An aspartate on a loop between helices marks this site on a putative adenylate kinase from a Candidatus Bathyarchaeota archaeon. In the starting model, two arginines of a nanobody converge on it. All structures and outcomes here are computed: they express predicted interface quality, untested by experiment.

Target: MHGVLKLRVIVITGTPGVGKTTISKALATKLRALYLSVGDLVKTENLILGVDVERQTLIADLKKLRERINSIIFSSSQDVIVDGHYASDVTSRNLVSYAFVLRRDPDDLKIKLKEKGFKELKILENVTSELLDVCLIDTVNNYGTELVNEIDVSFMTIDGVINEILTILKGKKTVKVENVDWLSKLEKNGRLGKLLNQIGKL

Starting nanobody: QVQLQESGGGLVQAGGSLRLSCAASAAIFSSFAVGWYRQAPGKERAAAAAAGPPPRTRAADSVKGRFTISRDNAKNTVYLQMNSLKPEDTAVYYCAAIRNAAGFSLYWGQGTQVTVSS

Backbone model:
């Protein structure tokens, strides 16, 4: 009797507003996987060291969060999808099968964050984070380039993104990091200066 | 409360080089992405380069190959090496740092003037 497949841990990360949660939930349904939101876990289990009052942002207890995520993964009988913009800081590399960094055009991201009700300061900080590749850089530093798949979702349907991920999970496609360069794209399109002026007003 | 201080600007001849520094008030740069931006009088702000935790660096197309970003975590300092300078590189150069800590925090420096003469 052979052929027992190892359970997978799939990290879906990206700047708030790129669509991580929608994609992660849809993927979890498709794979019959356990969906795990890092942000929700912090809140529901109060894994907090404190609050950044100026930003109105919770400061997560990363040590407790890592321990909790490890526990959930080890006790799972399903594949696990870990959704969070800092998921790579709290999901140990030795547990991870695949990591996906979702990217979104910073102007489109700004619109999506406004629709979600984010305050102007947080919108511009998140947009700046996407412009500076923060989630990508963090994920590559934690996991190396071989585990990381960068996907620009700006003009893709939800189904299109899911199909791309499934193709990669089946081993039928190799995806390079550094596919997305917002600075160069926005500069060529004449949109960079206006965006940077808005960020500089902070 | 993070404070950023740029230095190293000045007047330089076209074809020359300058090295800008961005020093932080605390030992925090290992967890920050840092970008360099510039703004010429009457022009929109443009990116000069960006850096995060190693190994990734990038530069805007207009300065690619000429500007290089690096960091010294022991000194809490990020550098912008600018080579083959052109008059169109004349601008105030700013560093910005963004911390990822369950949310993002963005900090700006005061700026340092770079002037490239013909």
């Amino acid at each position: 009797m052979h052929g027992v497949l190892k359970l997978r841990v799939i990290v879906i990360t990206g700047t708030p507003g790129v669509g991580k949660t929608t994609i992660s939930k849809a993927l979890a349904t498709k794979l019959r996987a356990l969906y795990l939101s890092v942000g929700d876990l912090v809140k529901t289990e109060n894994l907090i060291l404190g609050v950044d009052v100026e930003r109105q942002t919770l400061i997560a207890d990363l040590k407790k969060l890592r321990e909790r995520i490890n526990s959930i993964i080890f006790s799972s009988s399903q594949d696990v999808i870990v959704d969070g913009h800092y998921a790579s800081d709290v999901t140990s590399r030795n547990l991870v099968s695949y990591a996906f960094v979702l990217r979104r055009d910073p102007d489109d991201l700004k619109i999506k964050l406004k629709e979600k009700g984010f305050k102007e300061l947080k919108i511009l900080e998140n947009v700046t984070s996407e412009l500076l590749d923060v989630c990508l850089i963090d994920t590559v530093n934690n996991y190396g380039t071989e585990l990381v798949n960068e996907i620009d979702v700006s003009f893709m349907t939800i189904d299109g993104v899911i199909n791309e991920i499934l193709t990669i999970l089946k081993g039928k496609k190799t995806v390079k990091v550094e596919n997305v360069d917002w600075l160069s794209k926005l500069e060529k399109n004449g949109r960079l200066g206006k965006l940077l002026n808005q960020i500089g007003k902070l | 409360q993070v404070q950023l201080q740029e230095s190293g600007g000045g007047l330089v001849q076209a074809g020359g080089s300058l090295r800008l520094s961005c020093a932080a008030s605390a030992a925090i740069f290992s967890s920050f992405a840092v970008g360099w931006y510039r703004q010429a009088p009457g022009k929109e702000r443009a990116a000069a380069a960006a850096a995060g935790p190693p190994p990734r660096t990038r530069a805007a197309d207009s300065v690619k190959g000429r500007f290089t970003i690096s960091r010294d975590n022991a000194k809490n300092t990020v550098y912008l090496q600018m080579n083959s300078l052109k008059p169109e590189d004349t601008a105030v150069y700013y560093c910005a740092a963004i911390r990822n800590a369950a949310g993002f925090s963005l900090y700006w420096g005061q700026g340092t003037q770079v002037t490239v003469s013909s």

Numbering is sequential along each chain, rather than following an antibody scheme. The aspartate is target D133, and the arginines are binder R56 and R58. Each mutant is made from and compared with the template, the best design so far.

## Mutant 1

A102G, in CDR3, scores level with the template, which is kept. The alanine rests against target Y86, whereas glycine only grazes Y86 and H85. The methyl group appears dispensable.

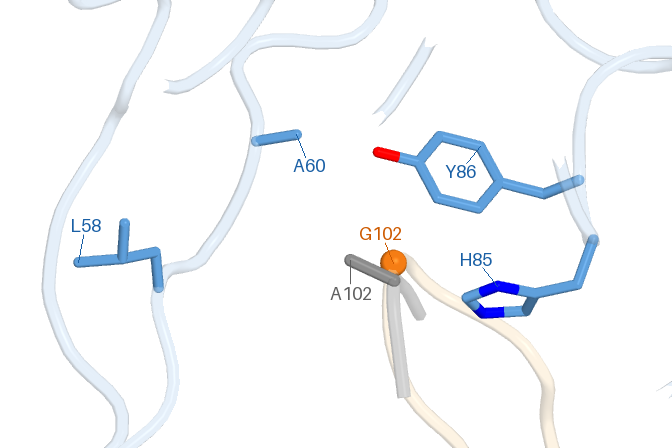
A102G near target H85 and Y86, with the old side chain gray, the new one orange and target residues blue. Dashes in these pictures mark polar contacts in a single prediction; only those that persist from model to model count as bonds in the text.

## Mutant 2

With R56V in CDR2 and N100S in CDR3, the nanobody is predicted to bind worse. Serine preserves the hydrogen bond to target D138 but loses V134. Valine retains only target I137, giving up the D133 salt bridge and contact with L136 and E178. The lost charge pair is a plausible cause, though neither substitution is tested alone.

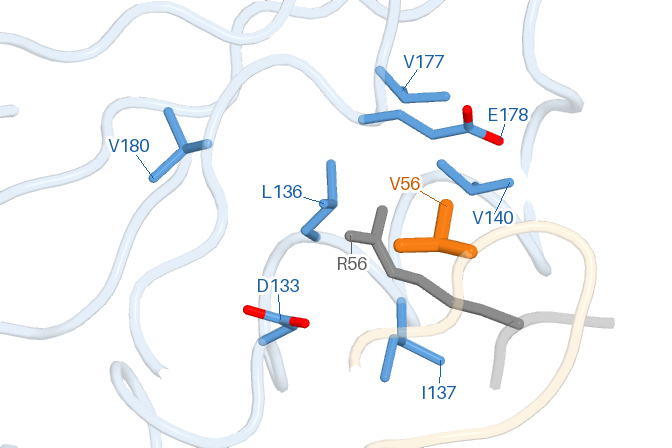
R56V with target D133, L136, I137 and E178.

## Mutant 3

I98E and Y107K, both in CDR3, make the modelled interface deteriorate sharply. Isoleucine lies against target T128 and S129; glutamate meets S129 and V134, probably burying charge without a partner. Lysine loses the tyrosine's faint touch on target R55, and binder F104 parts from target P16, H85 and N126.

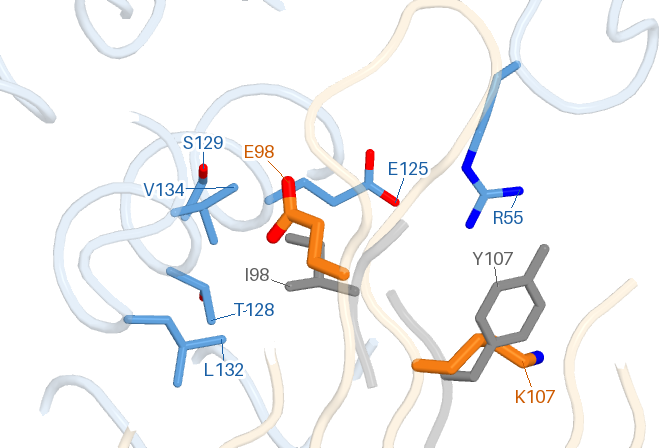
I98E and Y107K with target R55, T128, S129 and V134.

## Mutant 4

A102L leaves predicted binding essentially unchanged, and the template stands. Leucine adds target L62 to the Y86 contact, but the nanobody shifts and binder R58 loses its salt bridge to D133. Like glycine, a larger side chain brings no net benefit here.

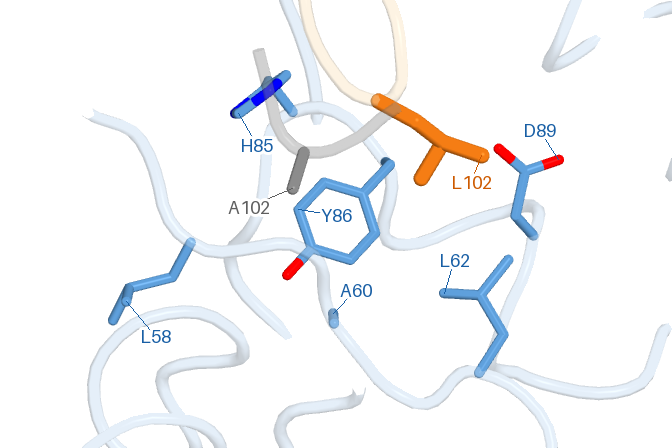
A102L with target L62 and Y86.

## Mutant 5

Combining P54G in CDR2 with F104I in CDR3 weakens the modelled interaction. The backbone hydrogen bond from position 54 to target N141 disappears. Isoleucine keeps part of the phenylalanine's pocket and gains a backbone bond to target K122, but loses N126 and V134. Either a looser loop or a less filled pocket could be responsible.

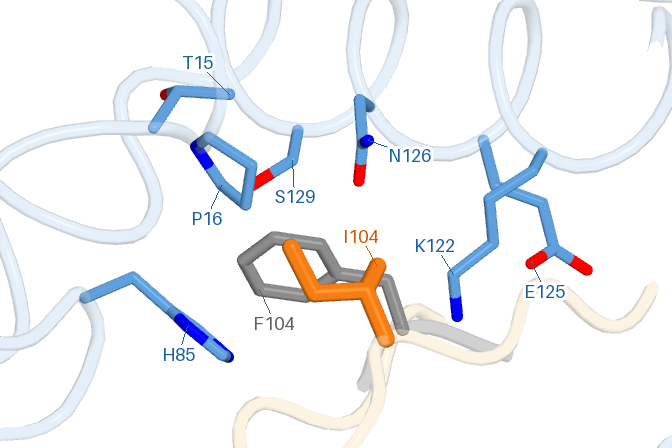
F104I with target P16, H85, K122 and N126.

## Mutant 6

R58H in CDR2, together with G103E in CDR3, scores above the template and replaces it. The arginine pairs with target D133 and D181 but sits near the target's positive R103. In a shifted pose, histidine instead hydrogen-bonds to target E187 and lies against L192 and L196. The new glutamate, where glycine barely reaches the target, pairs with target K122. Relieved repulsion and new packing may both help.

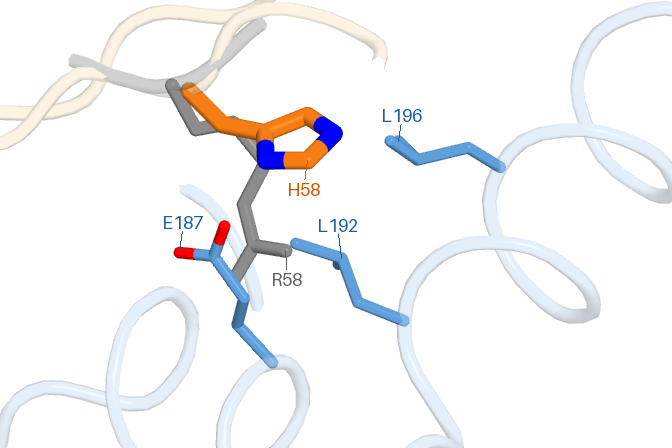
R58H with target E187, L192 and L196, the old binder overlaid on the new pose.

## Mutant 7

The modelled interface improves with P53I in CDR2 and A101R in CDR3, and both are carried forward. Isoleucine extends the proline's contacts with target D133 and I137 to L136 and V140. Unlike proline, it has a backbone NH, and a backbone hydrogen bond to D133 appears. Arginine simply keeps the alanine's backbone bond to target H85, suggesting that position 53 contributes more.

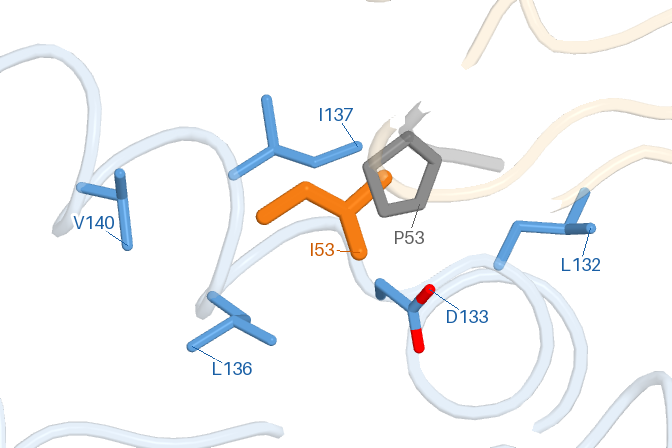
P53I with target D133, L136, I137 and V140.

## Mutant 8

R56Y in CDR2 and L106I in CDR3 give a nanobody predicted to bind far worse. The pose moves, and tyrosine lies on target V140 and T145, abandoning the arginine's bonds to D133 and the V180 backbone. Isoleucine loses target L202 and the backbone bond to E125. A neutral ring seems a poor replacement for arginine beside target aspartates.

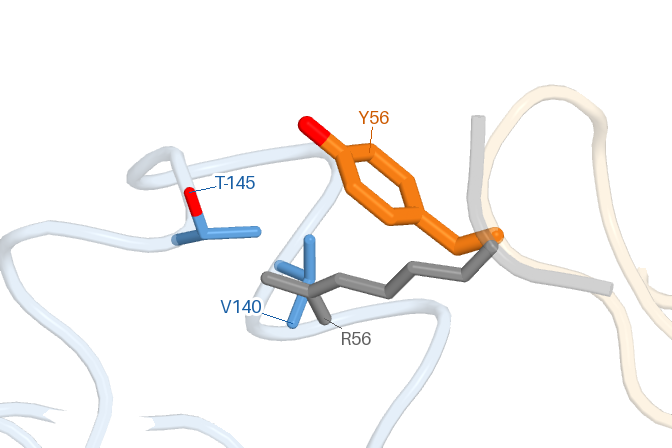
R56Y with target V140 and T145, the old binder overlaid on the new pose.

## Mutant 9

Pairing R56G with N100D makes the modelled interaction much weaker. Glycine has none of the arginine's contacts, and the nanobody shifts. Aspartate turns a hydrogen bond with target D138 into a meeting of like charges. Both substitutions make the binder more negative opposite acidic residues, a likely penalty.

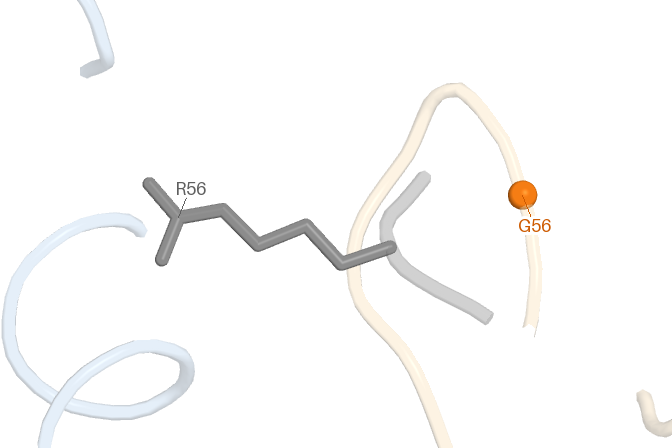
R56G, with the old binder overlaid on the new pose and no target residue close enough to draw.

## Mutant 10

G52V in CDR2, combined with F104I, scores below the template. Valine presses on target L132, which glycine only brushes, while neighbouring binder I53 loses its backbone bond to D133. Isoleucine gives up the phenylalanine's contacts with target T15, V134 and C135. Crowding at one position and underfilling at the other are both possible.

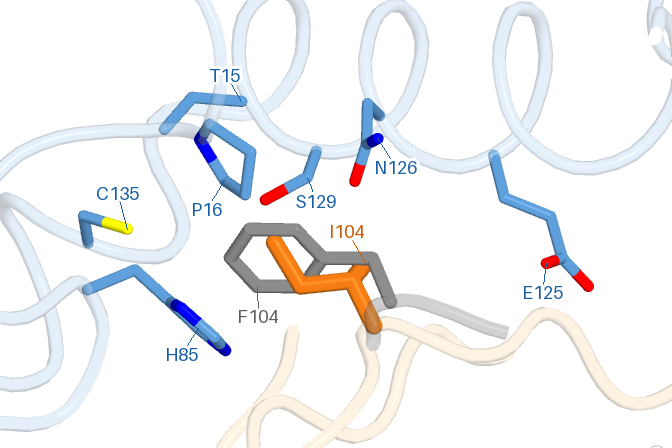
F104I with target T15, P16, H85 and C135.

## Mutant 11

With I28L in CDR1 and G52R in CDR2, the modelled interface deteriorates. Position 28 has no lasting target contact either way. Arginine, unlike glycine, forms salt bridges with target D133 and D181, but framework contacts with target L196, N197 and G200 are lost. Added bulk may disturb the fit more than the charge pairs repay.

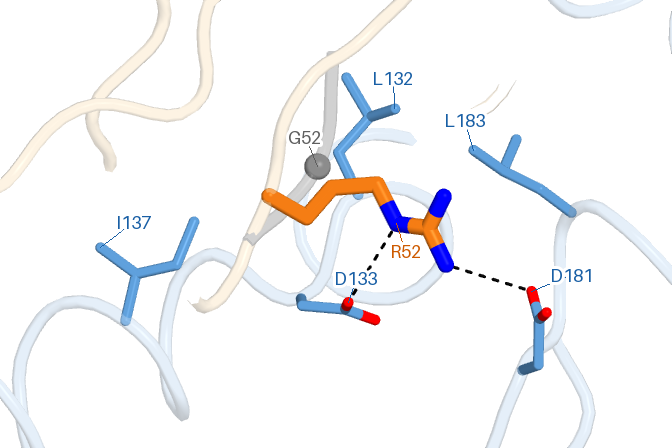
G52R with target L132, D133, D181 and L183.

## Mutant 12

L106V, in CDR3, is predicted to bind better and becomes the template. Valine keeps target L202 but releases E125, so its own contacts do not explain the gain. The shorter side chain may let the loop resettle: binder N100 switches its hydrogen bond from target D138 to S129, and binder R101 reaches target D89.

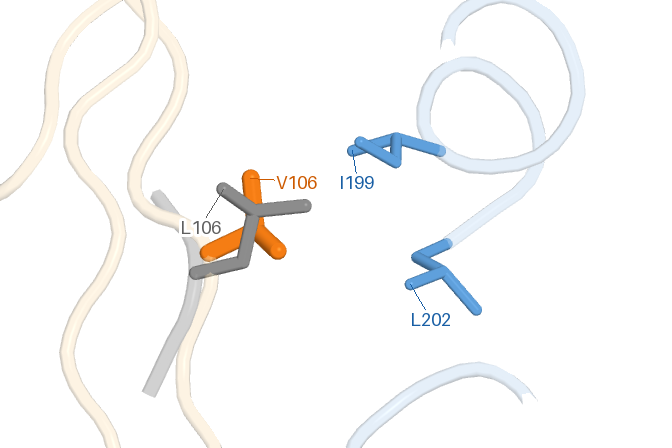
L106V with target I199 and L202, the old binder overlaid on the new pose.

## Mutant 13

G52L with F104N scores far below the template. The phenylalanine now lies against target E125, T128 and L202; asparagine exchanges these for S129 and a hydrogen bond to N126. Leucine contacts target L132 more firmly than glycine, but the pose shifts and binder I53 and R56 lose their bonds to D133. Crowding and lost aromatic packing may both contribute.

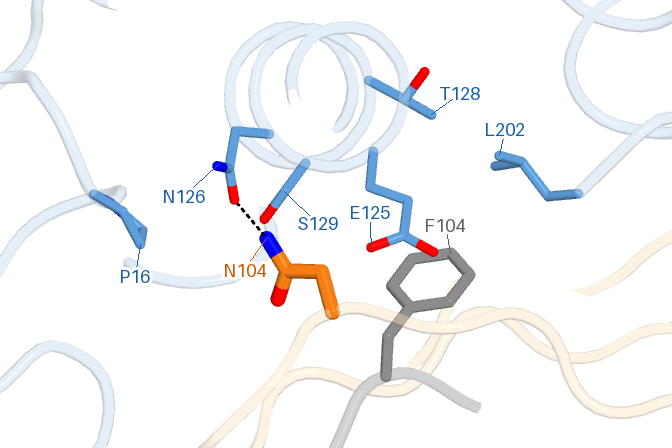
F104N with target E125, N126, T128, S129 and L202.

## Mutant 14

S30T in CDR1 and A50L in CDR2 leave the modelled interaction about as strong, and neither is retained. Threonine preserves the serine's hydrogen bond to target N141. Leucine adds target L132 to the alanine's L196 contact, but binder Y37 loses hold of L196, perhaps cancelling the gain.

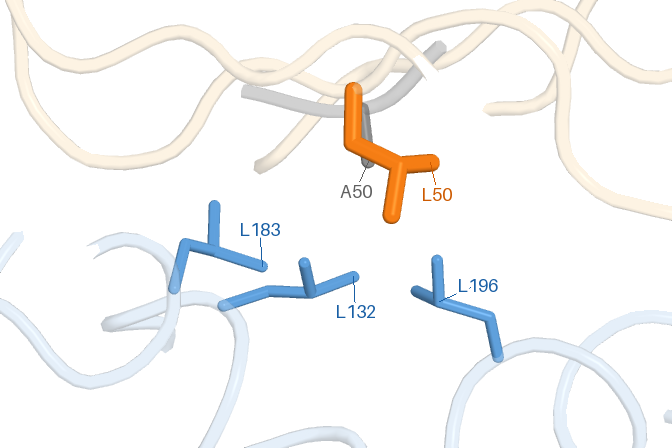
A50L with target L132, L183 and L196.

## Mutant 15

When R56Y accompanies F104I, the modelled interface deteriorates markedly. Tyrosine touches only target V140, forfeiting the arginine's bonds to D133, N179 and V180. In the altered pose, isoleucine sits by target P16, H85 and S129, away from the phenylalanine's E125, T128 and L202. Two anchors appear to fail together.

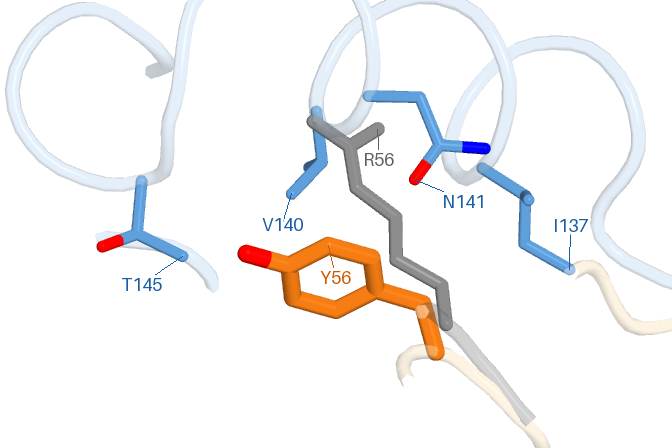
R56Y with target V140 and T145, the old binder overlaid on the new pose.

## Mutant 16

S30D in CDR1 with R101K in CDR3 scores on a par with the template, which stays. Aspartate loses the serine's hydrogen bond to target N141. Lysine reproduces the arginine's salt bridges to target D89 and D138 and its backbone bond to H85, suggesting that either positive side chain serves.

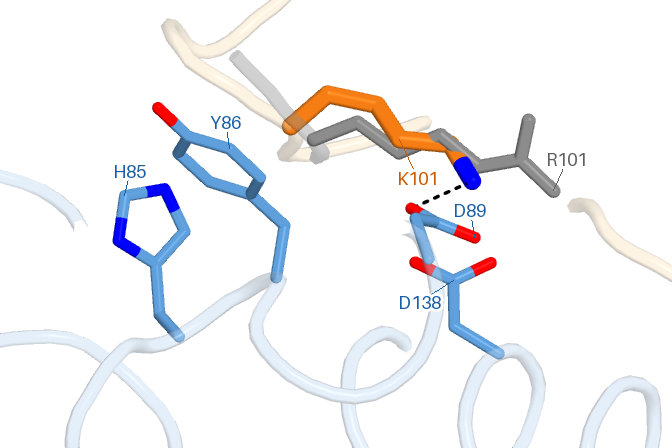
R101K with target H85, D89 and D138.

## What the target asks of a binder

The best design carries P53I, R58H, A101R, G103E and L106V. It scores far above the starting nanobody, with a confidently predicted interface.

Final nanobody: QVQLQESGGGLVQAGGSLRLSCAASAAIFSSFAVGWYRQAPGKERAAAAAAGIPPRTHAADSVKGRFTISRDNAKNTVYLQMNSLKPEDTAVYYCAAIRNRAEFSVYWGQGTQVTVSS

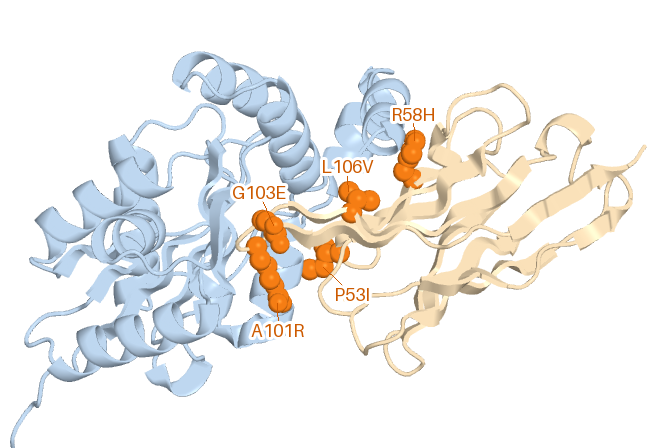
The final complex, target pale blue and binder pale orange, with side chains that differ from the start as orange spheres.

The predictions favor positive binder residues facing the target's aspartates: R56 against D133, and arginine or lysine at 101 against D89 and D138. Nonpolar contact complements these, with binder I53 on target L136, I137 and V140, and aromatic F104 and compact V106 on target L202. Binder H58 and framework Y37 cover target L196. Binder E103 ends up near the like-charged target D52, so its value is uncertain, while positions 30, 50 and 102 appear tolerant.

The models argue against replacing binder R56 or F104, enlarging G52, or placing acids at 98 or 100. These warnings all come from double mutants, so they are inferences, best supported at 52, 56 and 104, where different pairings consistently score lower.